User: Urease subunit gamma offers a binder a hydrophobic helical face bordered by charged side chains. How can a 68-residue minibinder cover the greasy part while satisfying the charges around it?

The target is: MQLSPQEKDKLLIFTAALVAERRKARGVKLNYPEAVAYLSAAILEGARDGRTVADLMSYGTTLLTKDDVMEGVAEMVDEVQVEATFPDGTKLVTVHNPIQ

The starting binder is: DRERLARLSVVEQLARGLAYDAEDGDPSFFEDPDWREAKREVAEALGMSEEELRRILREAVEEARRRR

This is the structural model for those sequences.
């Protein structure tokens, strides 16, 4: 199967996010890539659901707390920047300091 | 390198953070029970084999690591 680079990137995000969701549900603290994937996937899904960029920027700060991630991860994730597909087109969503 | 990681795209952040310290072809990230289960579910949903999905994910990671 031939996939575009963008399709491969989203597949990586989705698969990693599924891992992160399962680990979080078990009470396992997330490492850096798991946190990034978890946040990114939530933004991508929210965009498909028709939420606005402004809403997602706020929403993205409510998904993980410092207790959900391993020590140091919150500081390592200064921002998450996702190119997301909305019903009316592709837009860039940037969430600053998402892990509070 | 935290500052550098913060300036990378999400996919680049993900690829670098997955810590592929072992050389190309390190299967440990695919041997993790959580990753194995996730790959099986994603592959099934997409109608592809797990081997094909594994190859695609590896390509995405390697390509992202080459980007700056």
């Amino acid at each position: 199967m031939q996939l575009s680079p963008q399709e491969k990137d989203k597949l990586l995000i989705f698969t990693a996010a599924l891992v992160a969701e399962r680990r979080k549900a078990r009470g396992v603290k997330l490492n850096y890539p798991e946190a990034v994937a978890y946040l990114s996937a939530a933004i991508l899904e929210g965009a498909r659901d028709g939420r606005t960029v402004a809403d997602l920027m706020s929403y993205g700060t409510t998904l993980l707390t410092k207790d959900d991630v391993m020590e140091g991860v919150a500081e390592m994730v200064d921002e998450v920047q996702v190119e997301a597909t909305f019903p009316d087109g592709t837009k860039l969503v940037t969430v600053h300091n998402p892990i509070q | 390198d935290r500052e550098r990681l913060a300036r990378l795209s999400v996919v680049e952040q993900l690829a670098r953070g997955l810590a592929y310290d072992a050389e190309d072809g390190d299967p440990s990230f695919f041997e993790d029970p959580d990753w194995r289960e996730a790959k099986r579910e994603v592959a099934e949903a997409l109608g592809m084999s797990e081997e094909e999905l594994r190859r695609i994910l590896r390509e995405a990671v390697e390509e992202a690591r080459r980007r700056r």

Expert: It needs nonpolar side chains that fit that face, and complementary charges at the rim. The starting design approaches this with three helices and their adjoining loops. Every structure and outcome here comes from computation, with no affinity measured.

User: What does R7->G do to the starting binder?

Expert: R7->G leaves predicted binding about the same. Neither arginine nor glycine keeps a steady contact with the target from this binder loop, so there is apparently little to lose. The starting design remains the current lead.

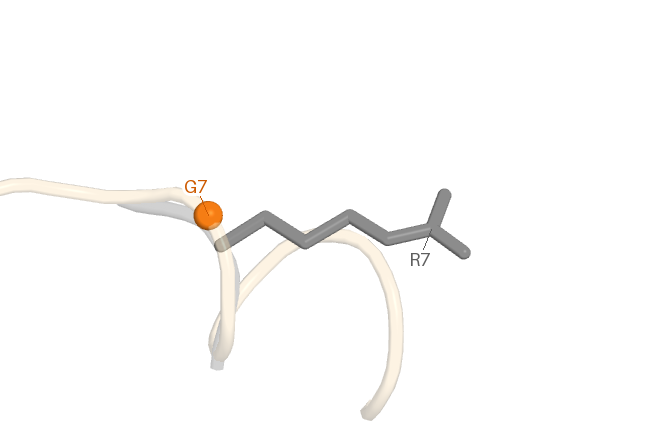
R7->G, with the old side chain gray and the new one orange; target residues, blue in close-ups, are too distant to appear here. Only one of the repeated predictions is pictured each time, with dashes for its possible hydrogen bonds; the discussion ignores those that don't recur across predictions.

User: And L57->F, in the third helix?

Expert: L57->F is predicted to weaken binding. Binder L57 lies against target L11, L12 and T15. Phenylalanine reaches the same residues, but binder M48, A60 and V61 lose their contacts with target M1, K8 and L12, respectively. The larger ring may prop the neighbouring surface away. Leucine stays.

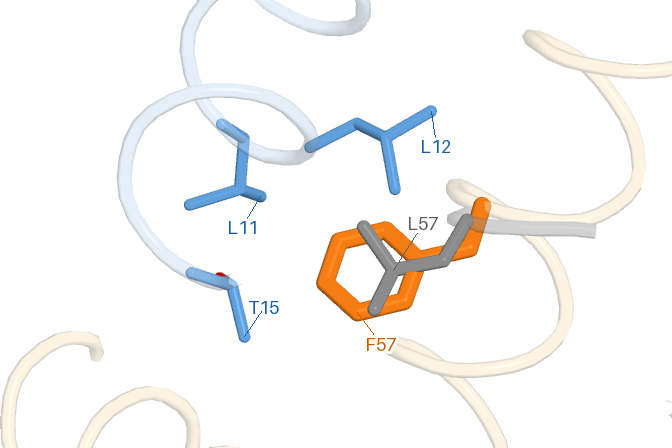
L57->F beside target L11, L12 and T15.

User: What about L5->F together with L57->W?

Expert: This pair is far inferior by the score and is dropped. Binder loop residue L5 originally grazes target Y32 and M76, while L57 sits on the hydrophobic face. With both replaced, the binder has no reliable placement. Crowding by tryptophan is plausible, though neither replacement is tested alone.

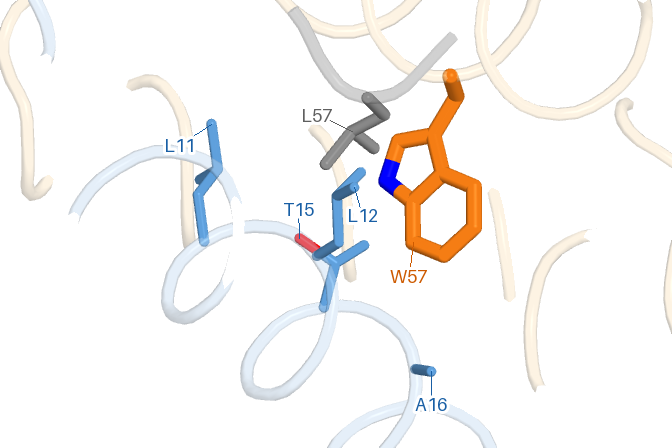
L57->W with target L11, L12, T15 and A16.

User: How does Q13->I with L57->K fare?

Expert: Together they are predicted to weaken binding greatly, so the current lead stands. Binder Q13, in the first helix, rests on target Y32 and hydrogen-bonds to it. Isoleucine's side chain cannot make that bond, and lysine brings a charge toward target L11 and L12. Either could explain why no dependable bound arrangement emerges.

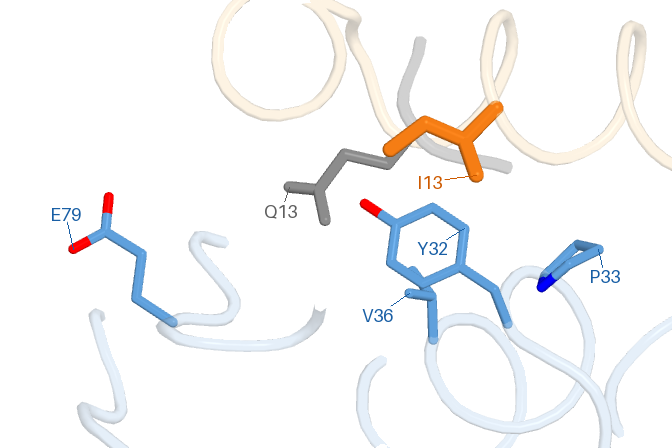
Q13->I near target Y32, P33, V36 and E79.

User: What happens with L14->W and R67->K?

Expert: The candidate is about level by the score, and neither replacement is kept. In the binder's first helix, W14 retains leucine's contacts with target L12, I13, A16 and P33, adding a hydrogen bond to the P33 backbone. Binder K67, in the tail, gives up arginine's salt bridge to target D9. Elsewhere, binder Y20 meets target M76, while binder A60 leaves target K8. Gains and losses may cancel.

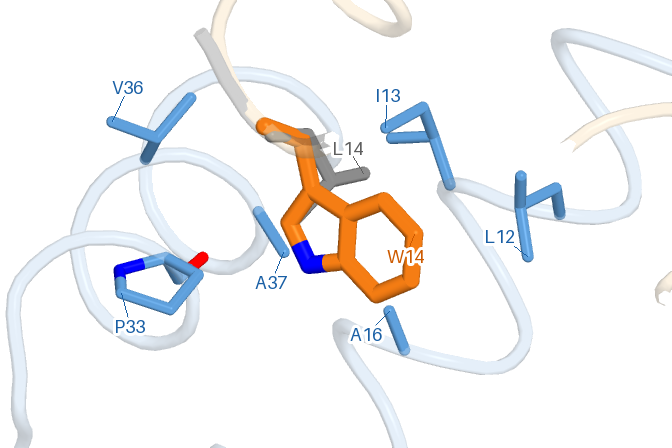
L14->W among target L12, I13, A16, P33, V36 and A37.

User: And L5->R with L57->E?

Expert: Predicted binding weakens sharply, and the pair is discarded. The binder no longer settles convincingly on the target. Burying glutamate against target L11 and L12, where leucine sat, would cost its charge the company of water. That is a likely cause, although arginine at binder position 5 may contribute.

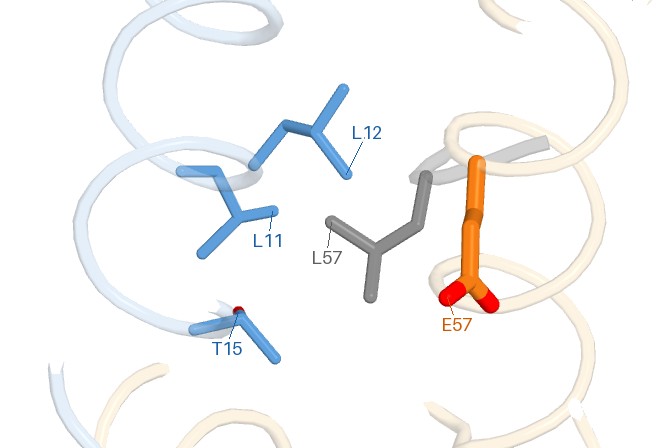
L57->E alongside target L11, L12 and T15.

User: What comes of Q13->R with L14->I?

Expert: This pair is predicted to strengthen binding and becomes the current lead. Binder R13 preserves the packing and hydrogen bond with target Y32, and its longer side chain also hydrogen-bonds to the backbone of target E79. Binder I14, branching closer to its backbone than leucine, keeps target I13 but trades L12, A16 and P33 for V36 and A37. Binder V10 also gains target V36. The added bond, the shifted packing or both could be responsible.

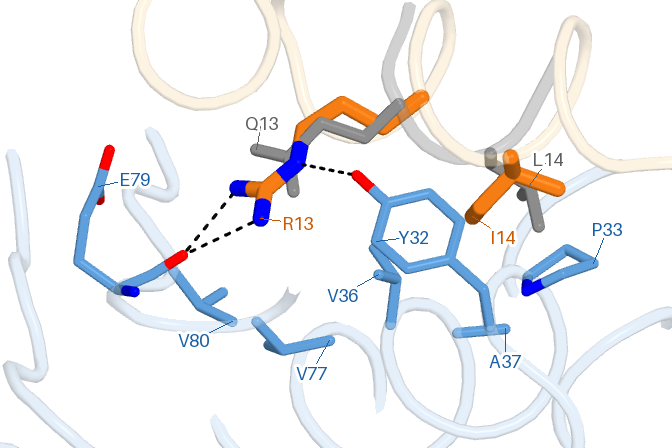
Q13->R and L14->I with target Y32, P33, V36, A37 and E79.

User: From that lead, what do W35->K and V42->N do?

Expert: They make a far inferior candidate by the score, and both are dropped. In the binder's second helix, W35 covers target T15, A16 and V19, and V42 touches T15. The polar pair leaves the binding geometry uncertain, probably because it removes nonpolar cover from that patch. Their separate effects are unknown.

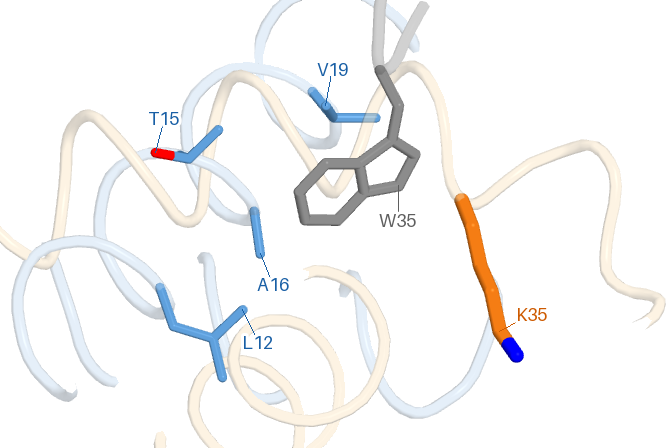
W35->K, laid onto the earlier design's pose, with target L12, T15, A16 and V19.

User: How about A60->V?

Expert: A60->V makes no appreciable difference to predicted binding, so alanine stays. Both side chains meet target K8 and L12 from the third helix. Binder I14 gains target L12 and binder I56 swaps target L3 for L11, while binder E52 loses its hydrogen bond to the target M1 backbone. This looks like rearrangement without net benefit.

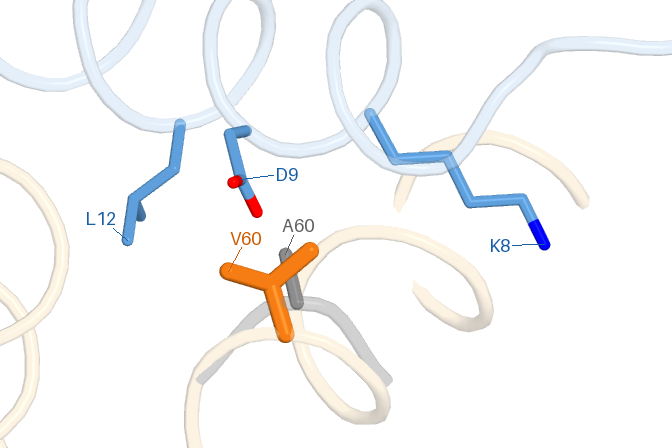
A60->V next to target K8, D9 and L12.

User: What does G17->M do in the first helix?

Expert: G17->M is predicted to weaken binding greatly. Binder G17 only brushes target P33, whereas methionine lies against both Y32 and P33. The added contact does not explain the loss. Perhaps the helix needs to approach too closely here to accommodate a long side chain. Glycine is retained.

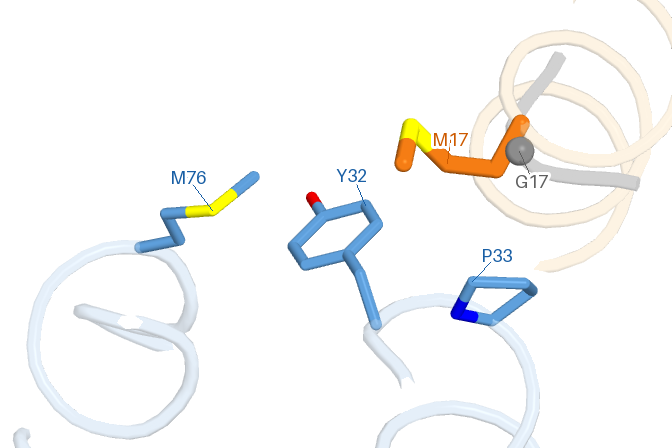
G17->M near target Y32, P33 and M76.

User: And V10->Y?

Expert: By the score, V10->Y is inferior to the current lead. Binder V10, in the first helix, nestles against target V36 and S40, but tyrosine finds no lasting contact. The hydrogen bond from binder E52 to the target M1 backbone also disappears. The ring may be too large for valine's space.

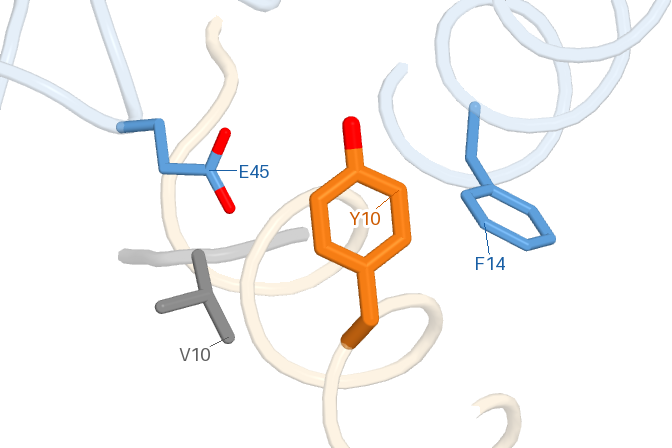
V10->Y, with the old binder laid onto the new pose and target F14 and E45 drawn.

User: What about V10->L?

Expert: V10->L is also predicted to weaken binding. Leucine keeps target S40 and reaches I13 and V82, but loses V36. Taken with tyrosine, this suggests that the position prefers a compact side chain and that hydrophobicity alone is insufficient. Valine stays.

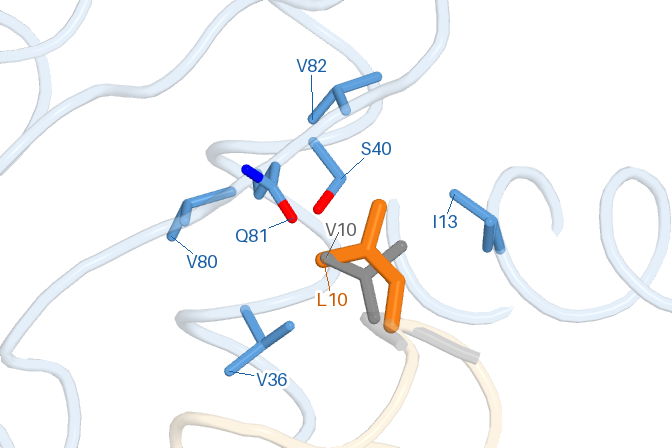
V10->L among target I13, V36, S40 and V82.

User: How does K39->I fare in the second helix?

Expert: K39->I is superior by the score and joins R13 and I14 in the current lead. Lysine and isoleucine both merely skim target T15, so direct contact does not explain the gain. Elsewhere, binder R7 now rests against target E79, and binder I56 against target L11. The replacement may subtly alter how the helices sit.

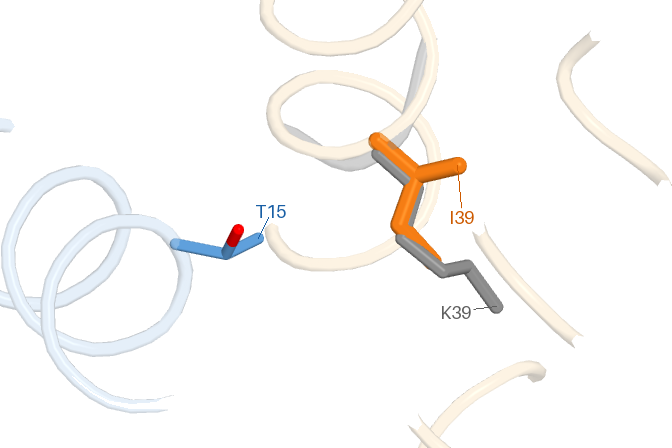
K39->I beside target T15.

User: And I39->Y at that same position?

Expert: I39->Y is predicted to weaken binding by a large margin, so isoleucine is kept. Tyrosine loses even the light touch on target T15, while binder I56 parts from target L11 and binder A60 from target K8. Position 39 thus seems to act indirectly, perhaps through the seating of the third helix.

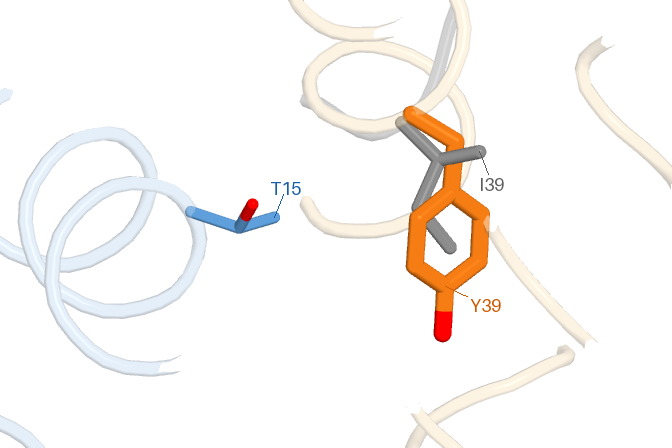
I39->Y beside target T15.

User: What does A6->P do?

Expert: A6->P is essentially neutral by the score and is not carried forward. Neither residue holds a contact with the target. Proline restricts the backbone, but this binder loop appears to tolerate it.

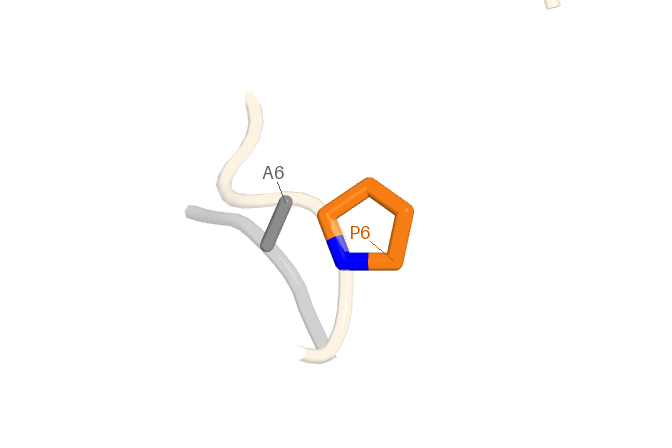
A6->P, with no target residue near enough to draw.

User: What about L18->F with V42->Q?

Expert: The combination is inferior by the score, leaving the current lead unchanged. Binder loop residue 18 goes from grazing target L12 and P33 to lying against A16, P33 and E34. Binder V42 lightly touches target T15 and L18, whereas Q42 presses on T15 and hydrogen-bonds to it. These fuller contacts do not account for the decline. Ring bulk or the cost of burying an amide might outweigh them.

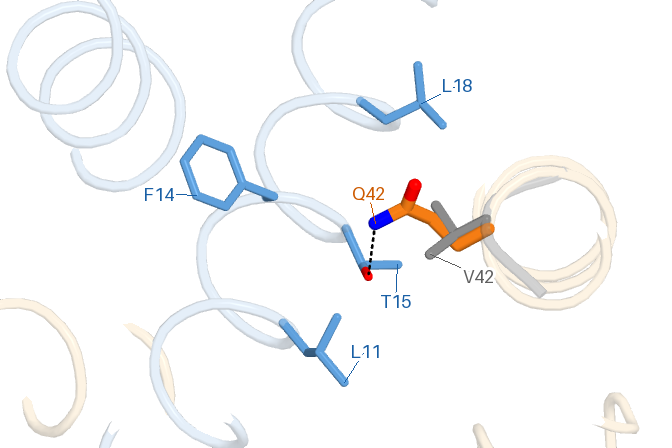
V42->Q with target L11, F14, T15 and L18.

User: How does E37->A turn out?

Expert: Predicted binding holds about steady with E37->A, and glutamate stays. Alanine, in the second helix, gives up the salt bridge to target R22 and hardly reaches that residue, while binder E41 gains packing against target L18. In the current lead E41 also pairs with target R22, which may make E37 dispensable.

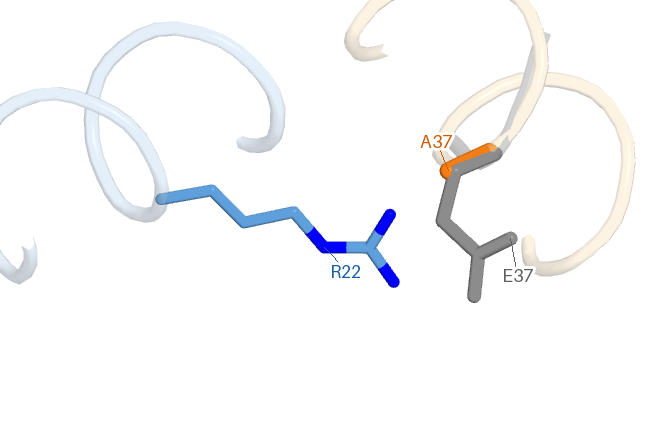
E37->A near target R22.

User: And W35->F?

Expert: W35->F is predicted to weaken binding, so tryptophan remains. Phenylalanine keeps target A16 and V19 but no longer covers T15. Binder L57 also loses target T15, and binder V11 loses target I13. Tryptophan's broader ring system seems to span this patch better.

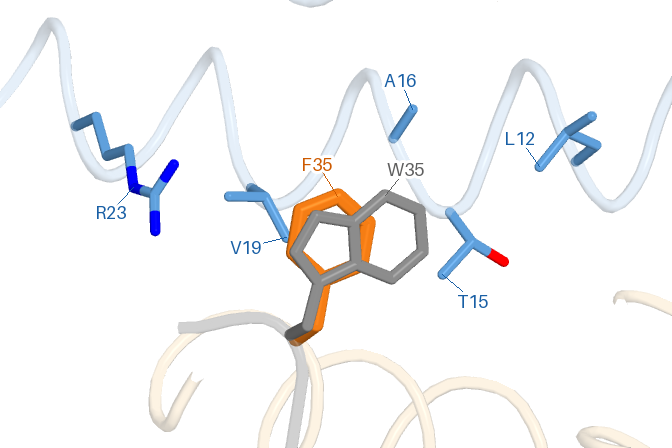
W35->F with target L12, T15, A16, V19 and R23.

User: Which design is best overall?

Expert: The one carrying Q13->R, L14->I and K39->I. It is far superior to the start by the score, and its interface is confidently predicted.

Its sequence is: DRERLARLSVVERIARGLAYDAEDGDPSFFEDPDWREAIREVAEALGMSEEELRRILREAVEEARRRR

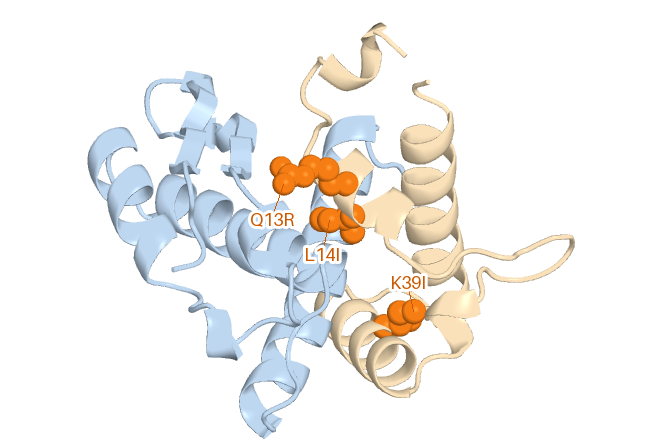
The whole final complex, with the target pale blue, the binder pale orange and the side chains that differ from the start as orange spheres.

User: What does this target want from a binder?

Expert: The predictions favor a closely fitted nonpolar centre: tryptophan at binder position 35 over target T15, A16 and V19, leucine at 57 against target L12 and T15, and compact valine at 10 against target V36 and S40. As a pair, they favor binder R13, hydrogen-bonding to target Y32 and the E79 backbone, and binder I14, against target I13, V36 and A37. Isoleucine is preferred at binder position 39 despite little direct contact.

At the modelled rim, binder D32, D34, E37 and E41 face the target's R22, R23 and R26 cluster, while binder R7, E59 and R67 pair with target E79, K8 and D9, respectively. Not every bridge appears essential, since binder E37 can go with little change.

The predictions disfavor extra bulk at binder positions 10, 17 and 57, tyrosine at 39 and a smaller ring at 35. Charges at 35 or 57 and polar amides at 42 also look unfavorable, though that evidence comes only from paired replacements. On this surface, fit appears to matter more than added contact.